User: The target is a DUF2007 domain-containing protein from an Acidobacteriota bacterium, and the binder is a nanobody. Residues are numbered straight along each chain, not by an antibody scheme.
Target sequence: MQHDTLVPVFTAGDLSANAEAEVLKALLESAGIPAIIRHTPPTFQRPGGVSLLVLSGDQSDAEELIRDAREEAIEAD
Starting nanobody: QVQLVETGGGLVQAGGSLRLSCAASGNISRYLYTGWFRQAPGKQRELVAAIFVRGNIVYADSVKGRFTISRDNTKGSVYLQMNSLKPEDTAVYYCAAVWIYRDGSSTDYWGRGTQVTVSS

Co-folded model of the target and the binder:
Amino acid sequence: MQHDTLVPVFTAGDLSANAEAEVLKALLESAGIPAIIRHTPPTFQRPGGVSLLVLSGDQSDAEELIRDAREEAIEAD
Amino acid sequence: QVQLVETGGGLVQAGGSLRLSCAASGNISRYLYTGWFRQAPGKQRELVAAIFVRGNIVYADSVKGRFTISRDNTKGSVYLQMNSLKPEDTAVYYCAAVWIYRDGSSTDYWGRGTQVTVSS
Repeated sequence: MQHDTLVPVFTAGDLSANAEAEVLKALLESAGIPAIIRHTPPTFQRPGGVSLLVLSGDQSDAEELIRDAREEAIEAD
Repeated sequence: QVQLVETGGGLVQAGGSLRLSCAASGNISRYLYTGWFRQAPGKQRELVAAIFVRGNIVYADSVKGRFTISRDNTKGSVYLQMNSLKPEDTAVYYCAAVWIYRDGSSTDYWGRGTQVTVSS
């Protein structure tokens, strides 16, 4: 119970990354990992942001899935 | 510079089908994903379906079983077959792609959109 907190597995410092967050959320959920998107509203001093959160017990699996997807795209060059 | 162009939108009656196409002017085999988003009037843009560079496919729950995304790797084109259309599917549909650079940063590209209208 005290190990079931929400932790970020993807963050971006502007709201234009919301589409990527939605794709990654769907990727995690297709693998059985529940995920939610949290938006941080912009202020005069800072741009807003987007976070993709999972339960802490799923963190390692979620990060691995995201990493594998990203590494394949990077190495395709 | 990548340009994405959607075609195939139109007016269709509920229960009907449409097929959307997205043509890319560059090499899309290096994108993290290519996919479809939609935006209905007064709503935020939402994911419909995406296909990753490795072939993994994801769908929004609202379209599972009705929509099918596919990719022609030779042409670099991505398609969305939409069956059993409902009025709730009425929206502008956008093709999008995400390019990943070696430093881990990304750039996204968006098409101009194609209107899909489903009448009851």
What does the site look like?

Reply: It is two helical stretches, Ser16 to Ser30 and Ala69 to Ala73, plus the loop from Ile74 to Asp77. A greasy strip (Val23, Leu24, Leu27 and several alanines) lies among acidic residues: Glu20, Glu22, Glu72, Glu75 and Asp77. Arg70 is the positive exception. In the starting model, the binder's Tyr33, Ala50 and Phe52 cover Val23, its Arg54 pairs with Glu72, and its Arg30 and Arg102 pair with Asp77. Every structure and every verdict on binding here is computed; nothing has been measured.

User: Start with a double variant: tyrosine 33 to aspartate in CDR1 and phenylalanine 52 to tyrosine in CDR2. In the starting model, Tyr33 touches the target's Glu20 and Val23, and Phe52 touches Val23, Leu27 and Ala69.

Reply: It is a poorer predicted binder, so the start remains the running best. Neither new side chain is placed reliably, so the contacts can't say why. One inference is that a negative aspartate suits a spot beside Glu20 badly, but the two swaps aren't separated here.

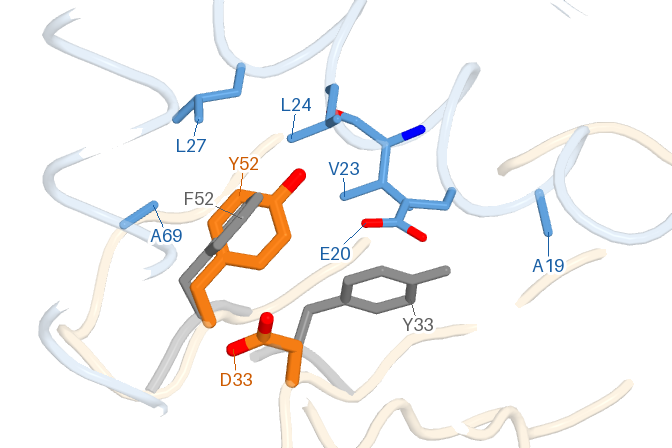
Tyrosine 33 to aspartate and phenylalanine 52 to tyrosine, laid onto the earlier design's pose near the target's Glu20, Val23 and Leu27, with old side chains gray, new ones orange and target residues blue. Only one of the repeated predictions is pictured each time, with dashes for its possible hydrogen bonds; the text counts only contacts that most of the models share.

User: Next, tyrosine 31 to methionine in CDR1 with tyrosine 101 to leucine in CDR3. What do they do?

Reply: Predicted affinity hardly moves, and neither swap is kept. Both tyrosines sit at the rim: Tyr31 only grazes the target's Ala73, and Tyr101 only grazes Ile74. Met31 still grazes Ala73, while Leu101 has no lasting contact. With so little touching before or after, a flat result is unsurprising.

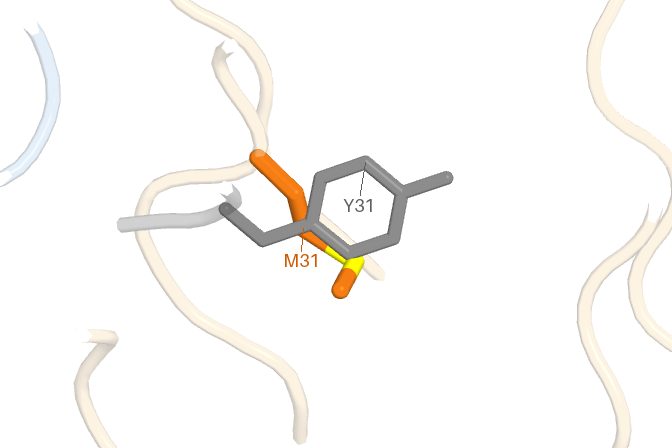
Tyrosine 31 to methionine, with no target residue close enough to be drawn.

User: What about arginine 54 to methionine, in CDR2? That arginine forms a salt bridge with the target's Glu72.

Reply: The swap is predicted to be tolerated, with no real change, and the running best keeps Arg54. Methionine has no charge to offer Glu72, and its position isn't modelled reliably. The inference is that this salt bridge adds little to predicted binding.

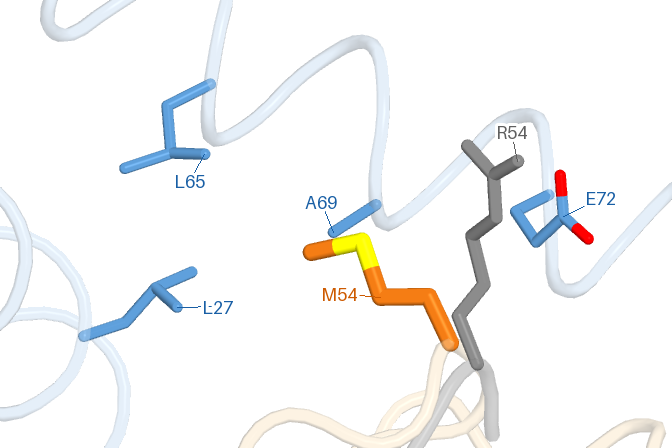
Arginine 54 to methionine, near the target's Leu65, Ala69 and Glu72.

User: Now CDR3: valine 98 to glutamine. The valine has no lasting contact with the target.

Reply: This is a better predicted binder, and glutamine 98 joins the running best. The new side chain rests against the target's Glu20 and hydrogen-bonds to it. Ser106 loses its own hydrogen bond to Glu20, and Ala50 loses touch with Val23, so the gain isn't free. A likely reason is that a polar amide suits an acidic neighbor better than valine does.

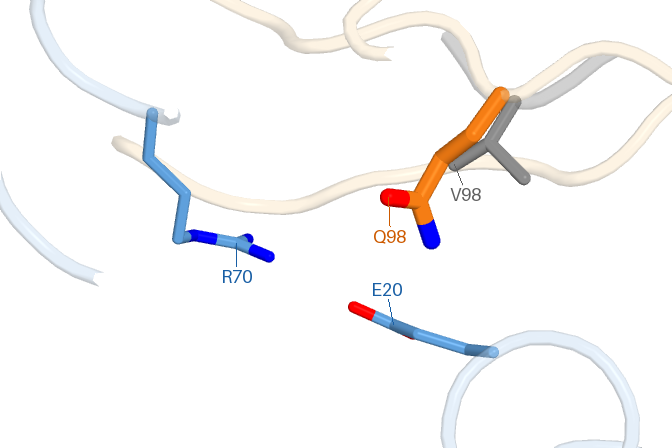
Valine 98 to glutamine, near the target's Glu20 and Arg70.

User: On that background, try leucine 32 to tyrosine in CDR1 together with arginine 54 to lysine in CDR2.

Reply: The predicted effect is positive, and both swaps are carried forward. Yet the direct contacts look alike: Tyr32 covers the same Ala69, Arg70 and Ala73 as the leucine did, and Lys54 stays against Glu72. Nearby, Tyr33 regains Glu20 and Ala50 regains Val23, while Ile100 loses Ala73. The contacts don't show which swap matters more.

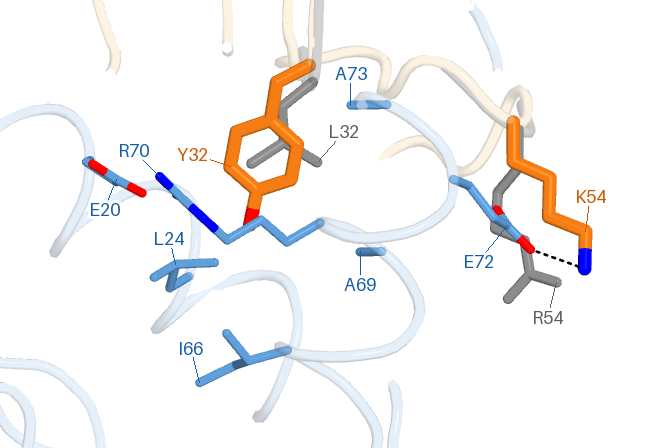
Leucine 32 to tyrosine and arginine 54 to lysine, near the target's Ala69, Arg70, Glu72 and Ala73.

User: Then phenylalanine 52 to threonine in CDR2, with aspartate 108 to glutamate in CDR3. Phe52 lies on the target's Val23 and Leu27.

Reply: Predicted affinity stays about level, so Phe52 and Asp108 remain. Thr52 is too small to hold any lasting contact. Glu108 merely grazes Ser16, Ala17, Ala19 and Glu20. Elsewhere, Arg30, Tyr32 and Lys54 pick up contacts with Glu72, Glu20 and Ala69 respectively, which may offset the lost greasy surface.

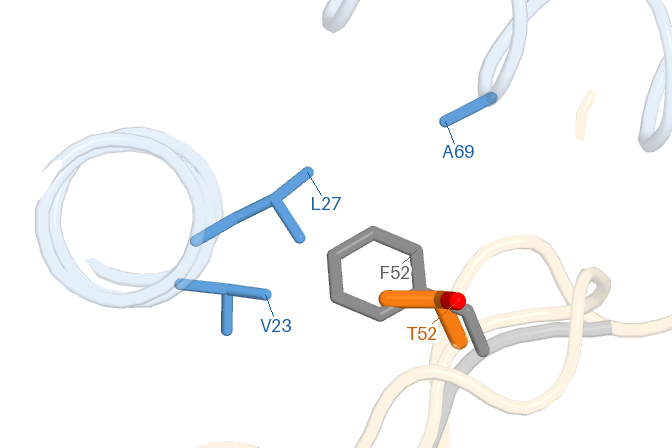
Phenylalanine 52 to threonine, near the target's Val23, Leu27 and Ala69.

User: And phenylalanine 52 to tyrosine by itself? It adds just one hydroxyl.

Reply: It is expected to hurt badly, and the running best keeps Phe52. On paper the contacts look fine: Tyr52 still covers Val23 and Leu27, and even hydrogen-bonds to the backbone of Val23. Only Tyr33's contact with Glu20 disappears. The contacts don't account for so large a drop; perhaps a polar group on a ring held against greasy residues carries a cost that the smaller threonine, out of contact, avoids.

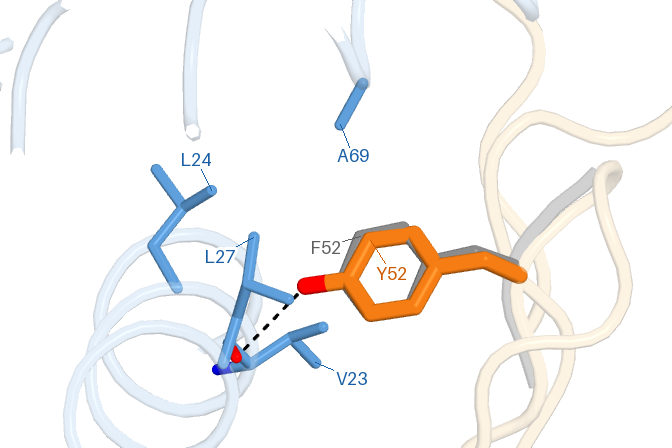
Phenylalanine 52 to tyrosine, near the target's Val23, Leu24, Leu27 and Ala69.

User: Back to CDR3: serine 106 to arginine plus aspartate 108 to glutamate. Neither original residue has more than a glancing contact.

Reply: The pair is predicted to make no clear difference, so neither is adopted. Arg106 forms a salt bridge with the target's Glu20, but it also sits near Arg70, another positive charge. Attraction and repulsion may roughly cancel. Glu108 still makes only glancing contact, now with Ser16, Ala19 and Glu20.

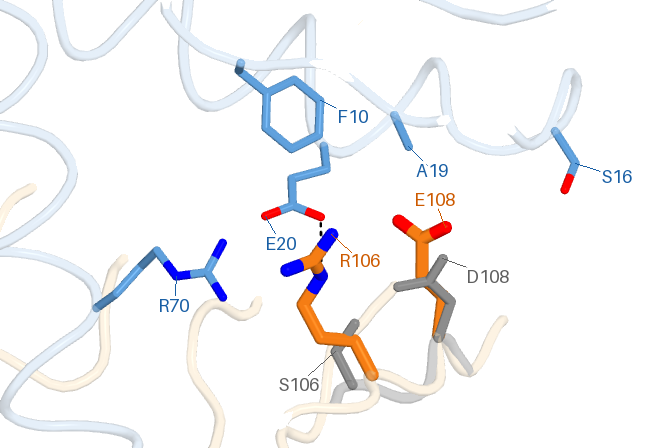
Serine 106 to arginine and aspartate 108 to glutamate, near the target's Ser16, Glu20 and Arg70.

User: Threonine 34 to leucine in CDR1, along with isoleucine 100 to leucine in CDR3?

Reply: Neither gain nor loss is predicted, and the running best stands. Residue 34 has no lasting contact with the target in either form. Leu100 stays on Arg70 but gives up Ile74. Isoleucine and leucine are similar in size and greasiness, which probably explains the small effect.

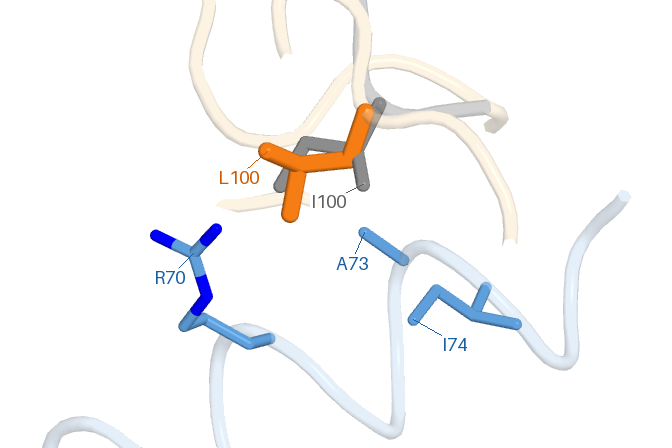
Isoleucine 100 to leucine, near the target's Arg70, Ala73 and Ile74.

User: Take tyrosine 33 to phenylalanine, which removes only the hydroxyl.

Reply: Predicted affinity is essentially unchanged, and Tyr33 stays. Phe33 keeps Glu20 and Val23 and adds Ala19. Tyr32 gains a hydrogen bond to Glu20 as Gln98 loses its own. The inference is that the ring at 33 matters more than its hydroxyl.

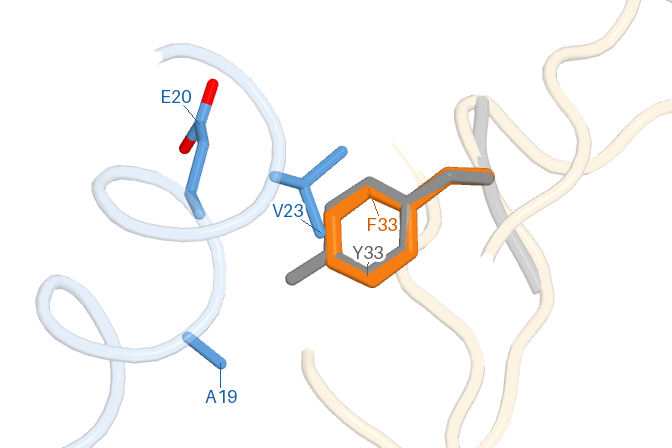
Tyrosine 33 to phenylalanine, near the target's Ala19, Glu20 and Val23.

User: Arginine 30 to aspartate, in CDR1, reverses a charge. The arginine has a salt bridge to the target's Asp77 and hydrogen bonds to the backbone of Ala76 and Asp77.

Reply: Surprisingly, the swap is predicted to be tolerated, though it isn't taken up. Asp30 only grazes Ala76, so the salt bridge and hydrogen bonds all go. That suggests Arg30's contacts at this end of the target contribute little to predicted binding.

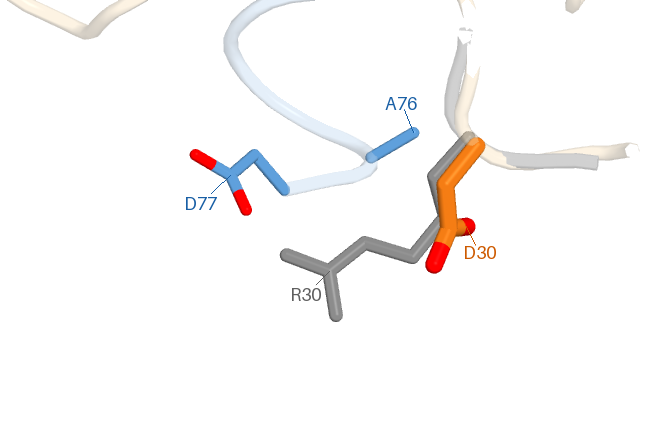
Arginine 30 to aspartate, near the target's Ala76 and Asp77.

User: Now valine 53 to lysine in CDR2 with glutamine 98 to leucine in CDR3.

Reply: This variant comes out level with the running best, which keeps Val53 and Gln98. Lys53 touches Ala73 and Ala76 and hydrogen-bonds to the backbone of Glu72. Leu98 still lies against Glu20 but can't hydrogen-bond through its side chain. A gain at one position may hide a loss at the other.

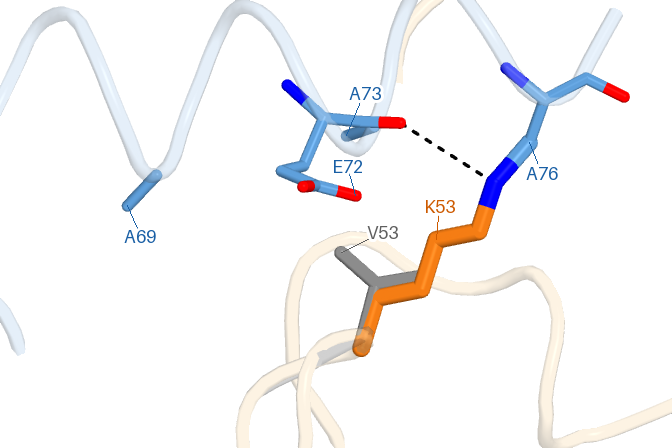
Valine 53 to lysine, near the target's Ala69, Glu72, Ala73 and Ala76.

User: Tyrosine 33 to leucine, then: greasy, but without a ring.

Reply: Predicted affinity falls sharply, and Tyr33 remains. Leu33 keeps Val23 but loses Glu20. Since phenylalanine is tolerated here, the likely shortfall is the broad aromatic surface rather than the hydroxyl.

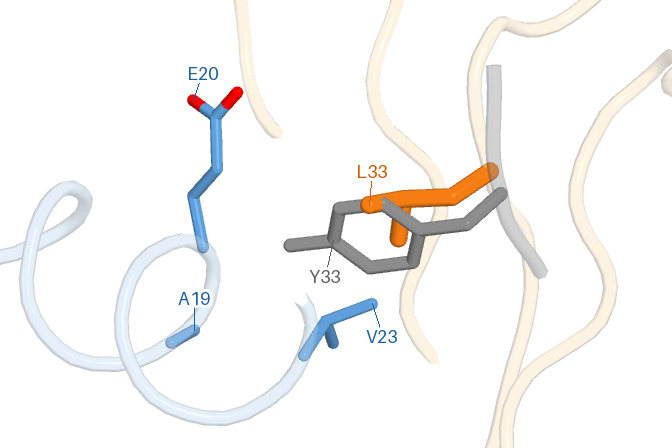
Tyrosine 33 to leucine, near the target's Ala19, Glu20 and Val23.

User: Glutamine 98 to arginine and serine 106 to tryptophan, both in CDR3. Could a positive charge suit Glu20?

Reply: The pair is predicted to be strongly damaging, so Gln98 and Ser106 are retained. Neither new side chain has a dependable position, so the contacts offer no explanation. Tryptophan's bulk is one possible cause, but nothing separates it from the arginine.

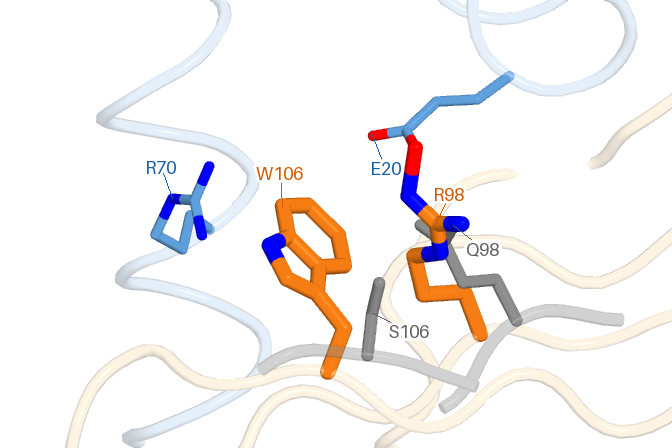
Glutamine 98 to arginine and serine 106 to tryptophan, near the target's Glu20 and Arg70.

User: Tyrosine 32 to aspartate in CDR1, with valine 53 to glycine in CDR2?

Reply: Together they make a poorer predicted binder, and both are dropped. Asp32 gains a salt bridge with Arg70 but loses Ala69 and Ala73. Gly53, with no side chain to speak of, merely grazes Ala69 and Glu71. The lost surface probably outweighs the new charge pair, though the two losses can't be told apart.

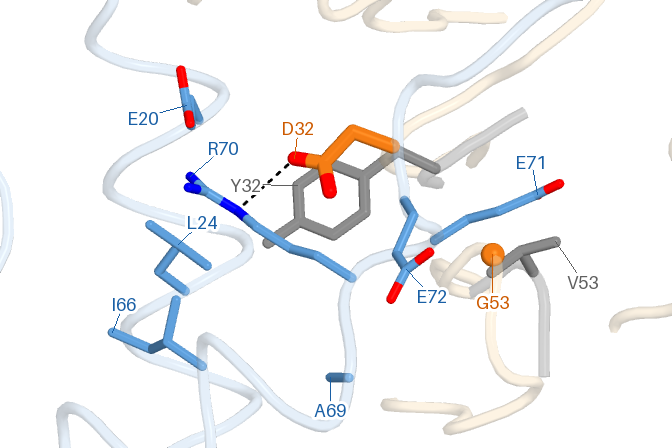
Tyrosine 32 to aspartate and valine 53 to glycine, near the target's Ala69, Arg70 and Glu72.

User: Go the other way at 53: valine to tyrosine, with aspartate 108 to isoleucine in CDR3.

Reply: Predicted affinity rises, and the running best takes on both swaps. Tyr53 meets the same Glu72 and Ala73 as valine did, with a larger side chain. Ile108 only grazes Ser16 and Ala19. Tyr32 gains contact and a hydrogen bond with Glu20, while Tyr33 loses Glu20. Extra aromatic surface at 53 is a plausible reason, but Ile108 may share the credit.

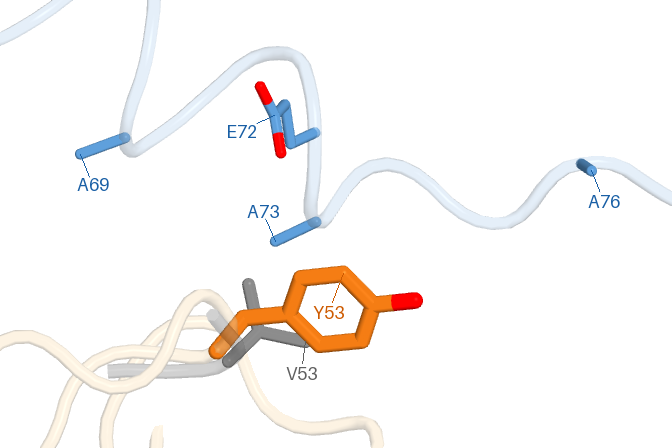
Valine 53 to tyrosine, near the target's Ala69, Glu72, Ala73 and Ala76.

User: Tyrosine 32 to lysine with tyrosine 33 to valine, both in CDR1?

Reply: This is expected to hurt a great deal, and both tyrosines stay. Lys32 keeps only Ala73, losing Glu20, Ala69 and Arg70. Val33 just grazes Val23. Gly104's backbone hydrogen bond to Arg70 goes too, though Ser106 gains one to Glu20. Losing two aromatic rings at once is the likely cause, with the shares unknown.

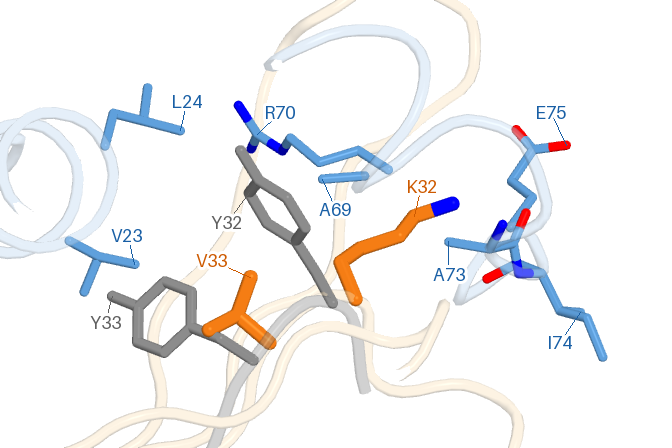
Tyrosine 32 to lysine and tyrosine 33 to valine, near the target's Val23, Ala69, Arg70 and Ala73.

User: Last, alanine 50 to glycine in CDR2. It removes a single methyl group, which touches Val23.

Reply: The predicted effect is negative, and Ala50 stays. Gly50 has no lasting contact with the target. Tyr32 also loses Glu20 and Phe52 loses Leu24, despite small gains from Arg30, Phe37 and Ser106. The likely reason is the lost greasy contact with Val23.

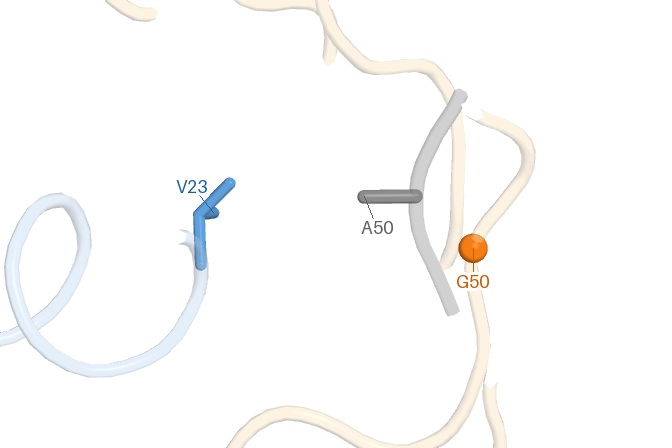
Alanine 50 to glycine, near the target's Val23.

User: So which design finishes as the best?

Reply: The one with tyrosine 32, tyrosine 53, lysine 54, glutamine 98 and isoleucine 108. It is a far better predicted binder than the start.
Final nanobody: QVQLVETGGGLVQAGGSLRLSCAASGNISRYYYTGWFRQAPGKQRELVAAIFYKGNIVYADSVKGRFTISRDNTKGSVYLQMNSLKPEDTAVYYCAAQWIYRDGSSTIYWGRGTQVTVSS

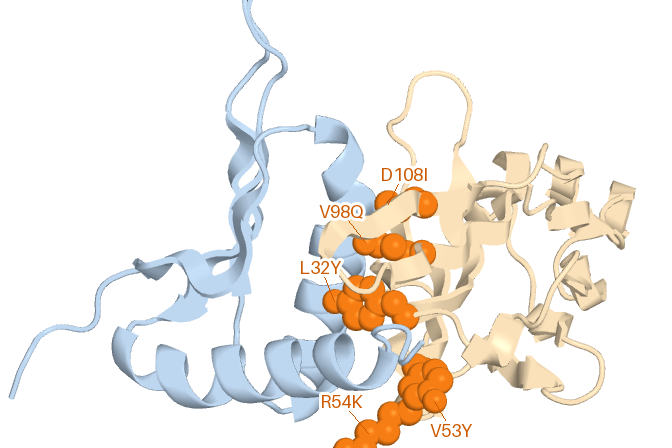
The whole final complex, with the target pale blue, the binder pale orange and the side chains that differ from the start shown as orange spheres.

User: What does this target want from a binder, then?

Reply: The predictions favor a greasy, aromatic center. Position 33 needs a ring against Val23: phenylalanine is tolerated, leucine is not. Position 52 is best left as phenylalanine; tyrosine is costly, while threonine passes only alongside another swap. Position 50 wants at least alanine's methyl group.

Around that center, tyrosine at 32 and at 53 looks favorable beside Ala69, Arg70, Glu72 and Ala73, though each arrived with a partner swap. At 98, glutamine beats valine beside Glu20, and that swap was tested alone. Lysine at 54 can pair with Glu72, but methionine's tolerance in place of the original arginine argues against relying on charge there.

The predictions also warn against treating every salt bridge as valuable: Arg30's is dispensable, and those gained by Arg106 and Asp32 bring no overall gain. Avoid trimming the aromatic surface at 32 and 33 together, and be wary of arginine 98 combined with tryptophan 106.